# An antibody Fv against a DUF4258 domain-containing protein

The starting design is an antibody Fv that meets its target, a DUF4258 domain-containing protein, through all three heavy-chain complementarity-determining regions (CDRs) and light-chain CDR-L1 and CDR-L3.

Target sequence: MNFEIIGKTEQIEVIASGKSIHDLRRLEKQYGQGKWRKLKGIALVRLTNGRIRRAELHWYEAHGMGKKEIKRKRYLD

Starting design: VH: EVQLVESGGGLVQPGGSLRLSCAASGYSISDSYVHWVRQAPGKGLEWIGGIDPFLNITIFSPKFKGRFTISADTSKNTAYLQMNSLRAEDTAVYYCARSNLMGVFAYWGQGTLVTVSS VL: DIQMTQSPSSLSASVGDRVTITCRASSSVSDDSLHWYQQKPGKAPKLLIYSDTRLQSGVPSRFSGSRSGTDFTLTISSLQPEDFATYYCQQDEFLKLLYTFGQGTKVEIK

The two are predicted to dock like this:
Amino acid sequence: MNFEIIGKTEQIEVIASGKSIHDLRRLEKQYGQGKWRKLKGIALVRLTNGRIRRAELHWYEAHGMGKKEIKRKRYLD
Amino acid sequence: EVQLVESGGGLVQPGGSLRLSCAASGYSISDSYVHWVRQAPGKGLEWIGGIDPFLNITIFSPKFKGRFTISADTSKNTAYLQMNSLRAEDTAVYYCARSNLMGVFAYWGQGTLVTVSS
Amino acid sequence: DIQMTQSPSSLSASVGDRVTITCRASSSVSDDSLHWYQQKPGKAPKLLIYSDTRLQSGVPSRFSGSRSGTDFTLTISSLQPEDFATYYCQQDEFLKLLYTFGQGTKVEIK
Repeated sequence: MNFEIIGKTEQIEVIASGKSIHDLRRLEKQYGQGKWRKLKGIALVRLTNGRIRRAELHWYEAHGMGKKEIKRKRYLD
Repeated sequence: EVQLVESGGGLVQPGGSLRLSCAASGYSISDSYVHWVRQAPGKGLEWIGGIDPFLNITIFSPKFKGRFTISADTSKNTAYLQMNSLRAEDTAVYYCARSNLMGVFAYWGQGTLVTVSS
Repeated sequence: DIQMTQSPSSLSASVGDRVTITCRASSSVSDDSLHWYQQKPGKAPKLLIYSDTRLQSGVPSRFSGSRSGTDFTLTISSLQPEDFATYYCQQDEFLKLLYTFGQGTKVEIK
């Protein structure tokens, strides 16, 4: 990850789960069998240039395990 | 290999505060939720809440929002339960637990007793 | 949020009896989201059944789980002396990041 998450991640929502995850088979091969979900949330992030931005993050997890492929989907500030 | 050890329990007066610790070994707490579950004497299990230490996401049972907070220090591989404004009904054994990929509590600590009494 | 109601609260049974414990969800529950634990006095809970019906490794085959709608059942086909314990269901609310225990069922051996 080329950014740092600062403070709490909030407004947590499940946006895809199980079979509705397009890449489910790849996730299971790479990270293991489990009850995988794609989630989104909002956090402050510190960029490599030191700026702090409010961003929507997306990631995959299975009950808190994984936190894989965290992406800044968009900035909100 | 995975172990969870609670500490910090003891006797505290009503209105007091106490911080419990859950020291993990055999894995990084950044890899999963750490949960807190309590059990009053002779009563059932109650899920209090949990934390994802990596994303700093805290989740709580609706019953426990307010007086309790959950935090973690990943450099010490330890999660914490901060309890404030304690009452007699908060007397319980407090467990920490780790959930697995299937949403079960697969690993439990031994528990630490908190007694709230004058 | 989903509430889990166990019945009965307690029971007494003899070695060899078939024991059935029910856990009812207050609303619809995702597949594979209900788990069963055994707790003996002075010890942390131990997983028995996960994902509604799956037997945890090392757990005797006399334990089984089943589901019908919002009703979940733990069955001990032939009660043994070591099965004296309290049993809890736990729902993981897969889509809501919440976890809920039933209130428990104490099994006493006559």

Numbering is sequential along each chain and follows no antibody scheme. CDR-H2 lies against target Thr9, Trp59 and Lys67, while CDR-H1 and CDR-H3 share the target loop from Ala62 to Met65. CDR-H3 and the light-chain loops converge on target Lys35. All structures and effects on binding described here are computed predictions, not measurements.

Each mutant is compared with the baseline, the best design so far, and its mutations are carried forward only where stated.

## CDR-L3 and the heavy-chain loops

Light-chain p.Leu95Asn is predicted to leave binding essentially unchanged. The leucine only grazes target Val14 and Ser17, whereas asparagine hydrogen-bonds to Ser17. That bond may merely replace one with water.

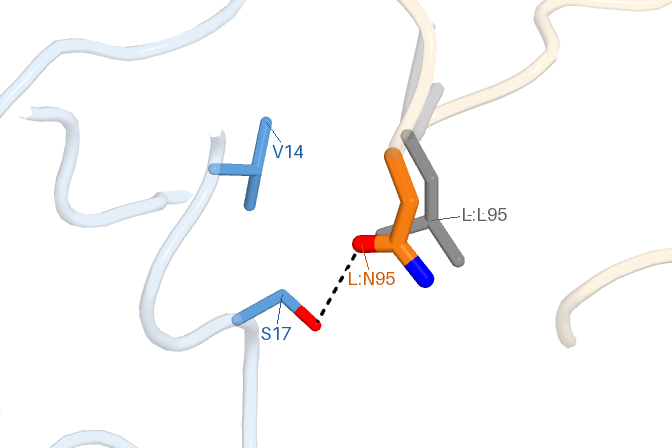
Light-chain p.Leu95Asn beside target Val14 and Ser17, with the old side chain gray, the new one orange and target residues blue. Dashes in these pictures mark polar contacts in a single prediction; a bond that most other predictions lack is treated as absent in the text.

Together, heavy-chain p.Leu55Arg and light-chain p.Phe94Ile are predicted to impair binding. In the baseline, the leucine rests on target Trp59 and Lys67, and the phenylalanine covers target Ser17, Lys35, Trp36 and Arg37. The mutant cannot be placed reliably. Repulsion from Lys67 and loss of the aromatic ring are both plausible causes, but they cannot be separated.

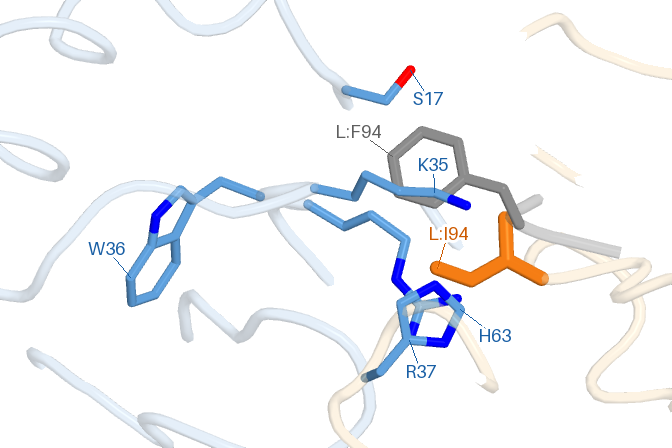
Light-chain p.Phe94Ile, overlaid on the baseline pose, near target Ser17, Lys35, Trp36 and Arg37.

Heavy-chain p.Ser32Gly has no appreciable predicted effect on binding. The serine's packing against target Met65 gives way to glancing contact with Gly64, Met65 and Lys67. Heavy-chain Arg98 now meets Met65, perhaps compensating.

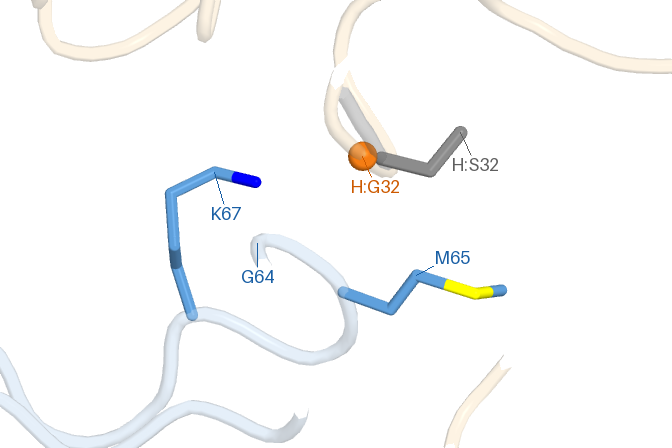
Heavy-chain p.Ser32Gly with target Gly64, Met65 and Lys67.

In CDR-H3, heavy-chain p.Gly103Leu is predicted to impair binding. The glycine scarcely reaches target His63, and the mutant has no dependable binding mode. Leucine may be too bulky for this part of the loop.

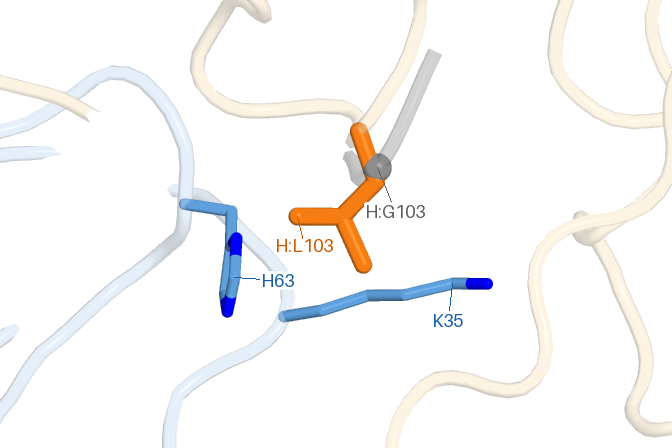
Heavy-chain p.Gly103Leu with target Lys35 and His63.

Light-chain p.Leu97Pro is also predicted to impair binding. The leucine only brushes target Arg37, Leu39 and Glu61, yet the complex becomes uncertain without it. Proline restricts the backbone and lacks an amide hydrogen, so it may distort CDR-L3.

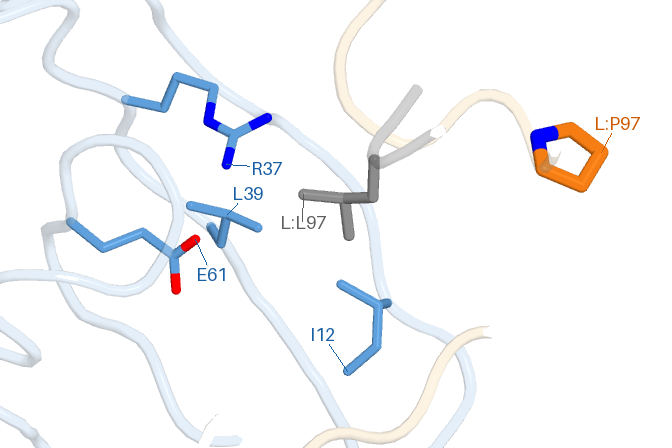
Light-chain p.Leu97Pro, overlaid on the baseline pose, near target Arg37, Leu39 and Glu61.

Pairing heavy-chain p.Leu101Lys with p.Met102Gly is predicted to impair binding. The leucine lies against target Gln33, Ala62 and Met65, the methionine against Gly34 and Lys35, and both backbones hydrogen-bond to Lys35. The mutant's position is unresolved. Glycine could remove packing and loosen the loop, although either mutation may be responsible.

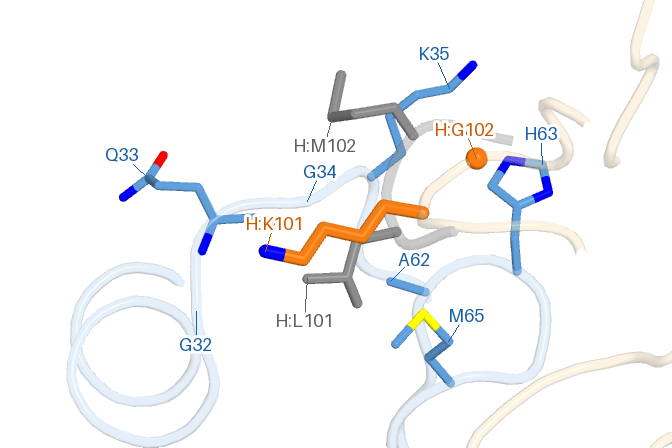
Heavy-chain p.Leu101Lys and p.Met102Gly, overlaid on the baseline pose, near target Gln33, Gly34, Lys35 and Met65.

Light-chain p.Phe94Asp is predicted to impair binding. The ring's broad contact with target Ser17 and Lys35 to Arg37 gives way to an uncertain placement. Aspartate might seem suited to these basic neighbours, but the site appears to favor a large nonpolar surface.

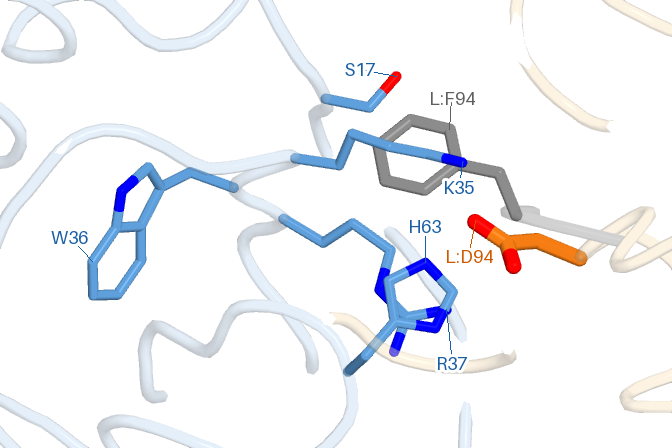
Light-chain p.Phe94Asp, overlaid on the baseline pose, near target Lys35, Trp36 and Arg37.

The mutant with heavy-chain p.Asn56Gln and p.Asn100Lys is predicted to bind less well. Heavy-chain Asn56 fits against target Gly7 and Lys8 and hydrogen-bonds to the Gly7 backbone, while heavy-chain Asn100 skims target Ala62, His63 and Met65. No reliable complex emerges, and a longer side chain could be a poor fit at either site.

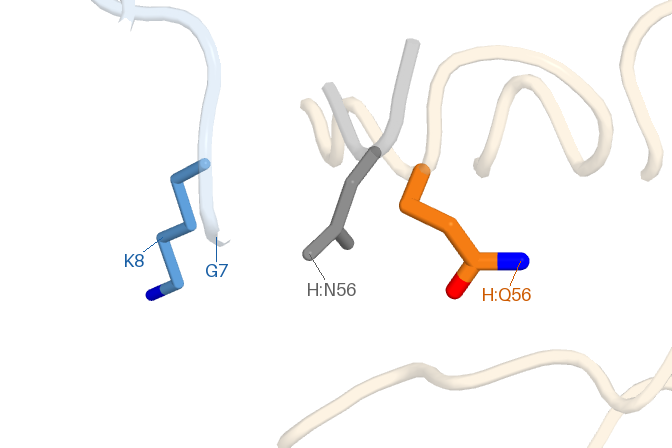
Heavy-chain p.Asn56Gln, overlaid on the baseline pose, near target Gly7 and Lys8.

## CDR-H3 between two target loops

Heavy-chain p.Leu101Ile is predicted to impair binding. Leucine spans target Gln33, Ala62 and Met65, but its isomer yields no trustworthy pose. Branching closer to the main chain may disturb the backbone hydrogen bond with target Lys35.

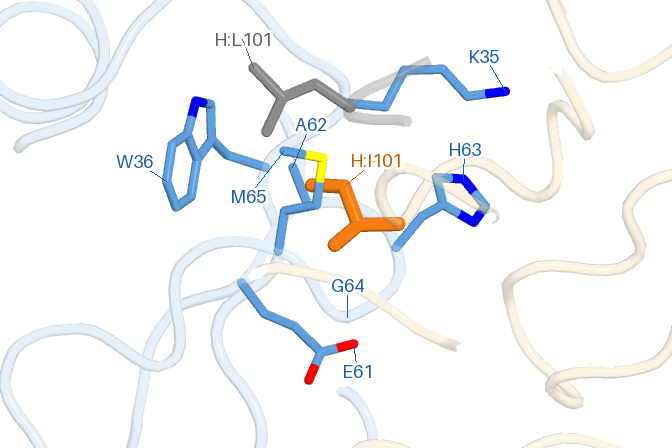
Heavy-chain p.Leu101Ile, overlaid on the baseline pose, near target Lys35, Ala62 and Met65.

Heavy-chain p.Leu101Arg is predicted to improve binding greatly, and this mutant becomes the baseline. Arginine keeps the backbone bond with target Lys35 and the packing against Ala62 and Met65, but loses the packing against Gln33. These contacts do not explain the gain. Its unbranched stem may preserve the fit while its charged tip tolerates water.

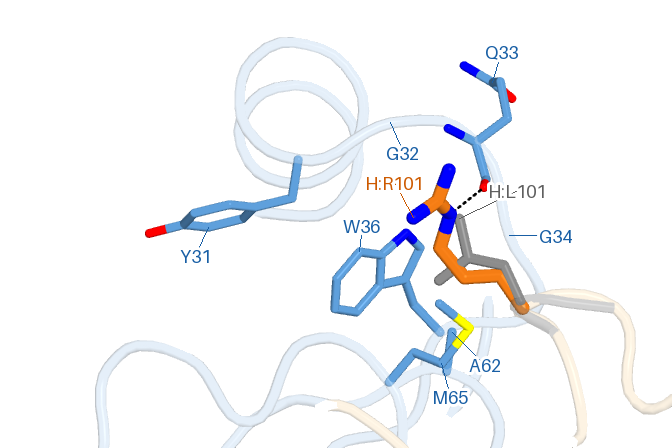
Heavy-chain p.Leu101Arg with target Gln33, Ala62 and Met65.

Next door, heavy-chain p.Asn100Gln is predicted to impair binding severely. The asparagine has only marginal contact with target Ala62, His63 and Met65, yet one extra methylene leaves the pose in doubt. This suggests a role in shaping the loop.

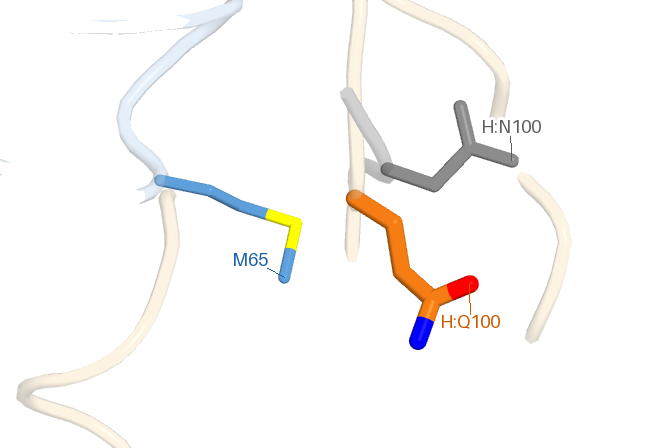
Heavy-chain p.Asn100Gln, overlaid on the baseline pose, near target Met65.

Heavy-chain p.Gly103Val is predicted to improve binding and joins the baseline. Like glycine, valine hardly touches target His63. The backbone of light-chain Asp31 gains a hydrogen bond to target Lys35, while light-chain Asp92 loses its salt bridge to that lysine and light-chain Tyr99 loses its hydrogen bond and packing with His63. This exchange does not obviously account for the result. Compact valine may steady the loop where leucine crowds it, although leucine was tested before heavy-chain Arg101 was present.

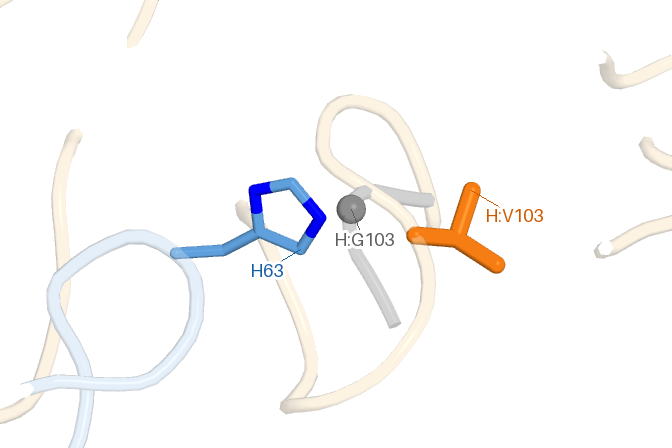
Heavy-chain p.Gly103Val with target His63.

## The target strands and the surfaces around Lys67 and His63

With light-chain p.Leu95Val, predicted binding stays about the same. Faint contact with target Val14 persists, and that with Ser17 disappears. As with asparagine, little seems to depend on this side chain.

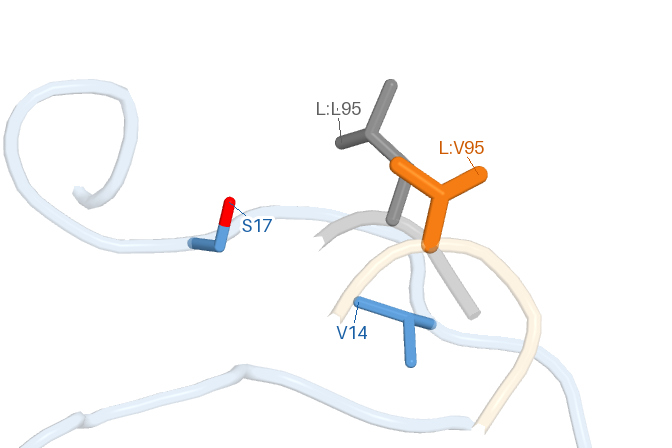
Light-chain p.Leu95Val with target Val14 and Ser17.

Heavy-chain p.Leu55Met combined with light-chain p.Ser33Asp is predicted to improve binding, and both enter the baseline. Flexible methionine keeps the leucine's packing against target Trp59 and Lys67 and also reaches Ile5. It retains a backbone hydrogen bond to target Thr9, though the bond between their two backbones is lost. Aspartate turns the serine's hydrogen bond with target Lys35 into a salt bridge.

Elsewhere, the backbone of heavy-chain Ser30 bonds to target Lys67, and light-chain Leu95 and Leu97 settle against target Val14 and Arg37, respectively. Wider packing and charge pairing may both help, but neither mutation is tested alone.

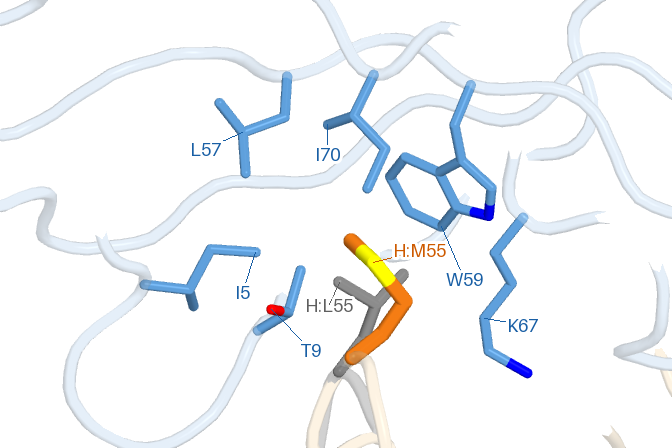
Heavy-chain p.Leu55Met with target Ile5, Thr9, Trp59 and Lys67.

Heavy-chain p.Val103Asp combined with light-chain p.Phe94Trp is predicted to impair binding sharply. Aspartate gains a salt bridge with target Arg37 and a hydrogen bond to His63, which also bonds to heavy-chain Ser99 and Arg101. Tryptophan, however, loses the phenylalanine's packing against target Trp36 and His63 and its backbone bond to Arg37. CDR-H1 also loses contacts with target Gly64, Met65 and Lys67. The new polar bonds apparently cannot offset the cost, which may come from burying a charge, accommodating a larger ring, or both.

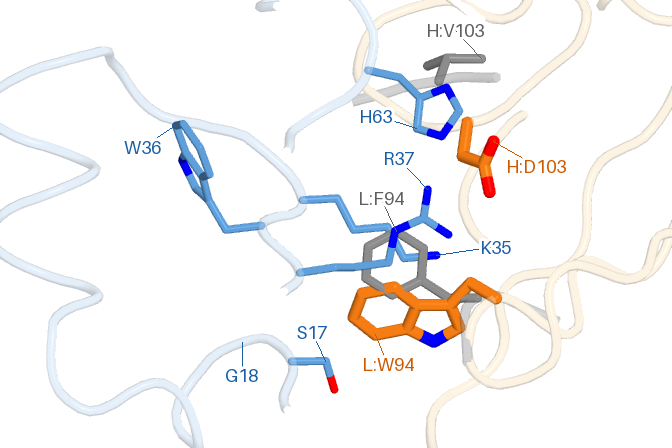
Light-chain p.Phe94Trp and heavy-chain p.Val103Asp with target Trp36, Arg37 and His63.

Heavy-chain p.Ser99Tyr with p.Met102Gln is likewise predicted to impair binding greatly. The serine nestles against target His63, while the methionine lies on target Gly34 and bonds to His63 through its backbone. The mutant cannot be positioned with confidence. Tyrosine may crowd the histidine, or polar glutamine may pack poorly.

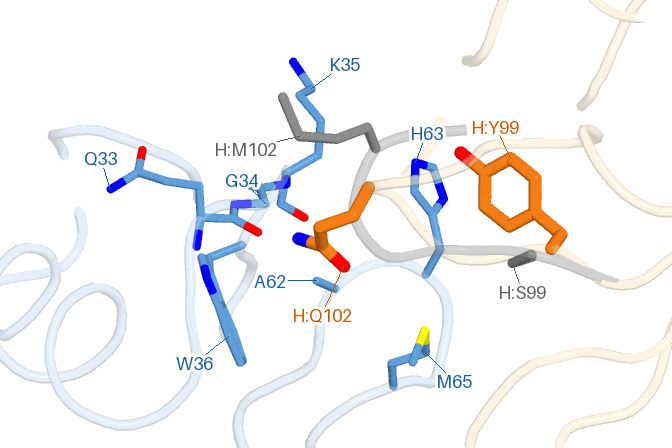
Heavy-chain p.Ser99Tyr and p.Met102Gln, overlaid on the baseline pose, near target Gly34, Lys35 and His63.

## The CDR-L1 edge

Light-chain p.Asp32Thr is predicted to be roughly neutral for binding. The aspartate just reaches target Lys35, whereas threonine makes no lasting contact. Light-chain Leu97 gains packing against target Val14, and light-chain Phe94 loses it against target Trp36. Backbone bonds from light-chain Asp31 to target Lys35 and from heavy-chain Met102 to target His63 also disappear.

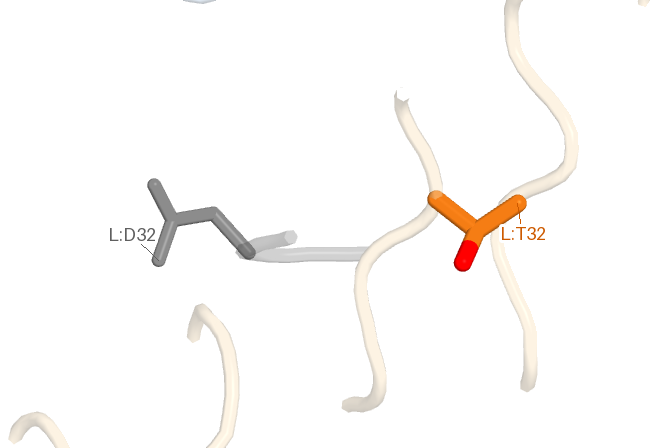
Light-chain p.Asp32Thr, with the baseline overlaid on the mutant pose and no target residue near enough to draw.

Reversing the charge with light-chain p.Asp32Arg also leaves predicted binding little changed. Arginine makes no steady contact either. Light-chain Asp92 bonds to target His63 and light-chain Leu97 meets target Val14, while light-chain Asp31 loses its bond to target Lys35 and light-chain Phe94 its packing against target Ser17 and Trp36. Tolerance of either charge suggests that position 32 faces solvent.

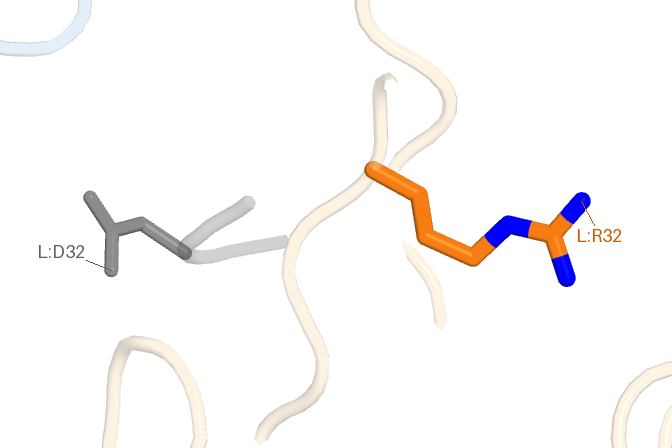
Light-chain p.Asp32Arg, with the baseline overlaid on the mutant pose and no target residue near enough to draw.

## The whole interface

The best design carries heavy-chain p.Leu55Met, p.Leu101Arg and p.Gly103Val with light-chain p.Ser33Asp. It is predicted to bind far better than the starting design, and its interface is modelled with confidence.

Final design: VH: EVQLVESGGGLVQPGGSLRLSCAASGYSISDSYVHWVRQAPGKGLEWIGGIDPFMNITIFSPKFKGRFTISADTSKNTAYLQMNSLRAEDTAVYYCARSNRMVVFAYWGQGTLVTVSS VL: DIQMTQSPSSLSASVGDRVTITCRASSSVSDDDLHWYQQKPGKAPKLLIYSDTRLQSGVPSRFSGSRSGTDFTLTISSLQPEDFATYYCQQDEFLKLLYTFGQGTKVEIK

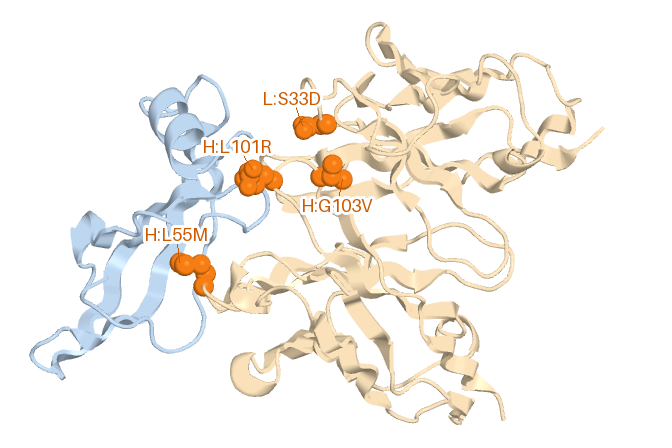
The final complex, with the target pale blue, the binder pale orange and side chains that differ from the start as orange spheres.

In CDR-H3, the predictions favor arginine at heavy-chain 101, which in the final model lies against target Gln33, Ala62 and Met65 and hydrogen-bonds to the Gln33 and Lys35 backbones. Around it they favor compact valine at heavy-chain 103, with Ser99, Asn100 and Met102 retained.

In CDR-H2, heavy-chain Phe54, Met55 and Ile57 provide nonpolar packing around target Trp59 and Lys67, flanked by a salt bridge from heavy-chain Asp52 and hydrogen bonds from Asn56. Met55 is favored jointly with light-chain Asp33, whose acid pairs with target Lys35. Light-chain 94 fares best as phenylalanine, whereas light-chain 32 and 95 tolerate the substitutions tried.

The predictions disfavor glutamine at heavy-chain 100, isoleucine at 101 and leucine at 103, as well as aspartate at light-chain 94 and proline at 97. Overall, they suggest that loop shape and close packing matter more on this surface than simply adding polar bonds.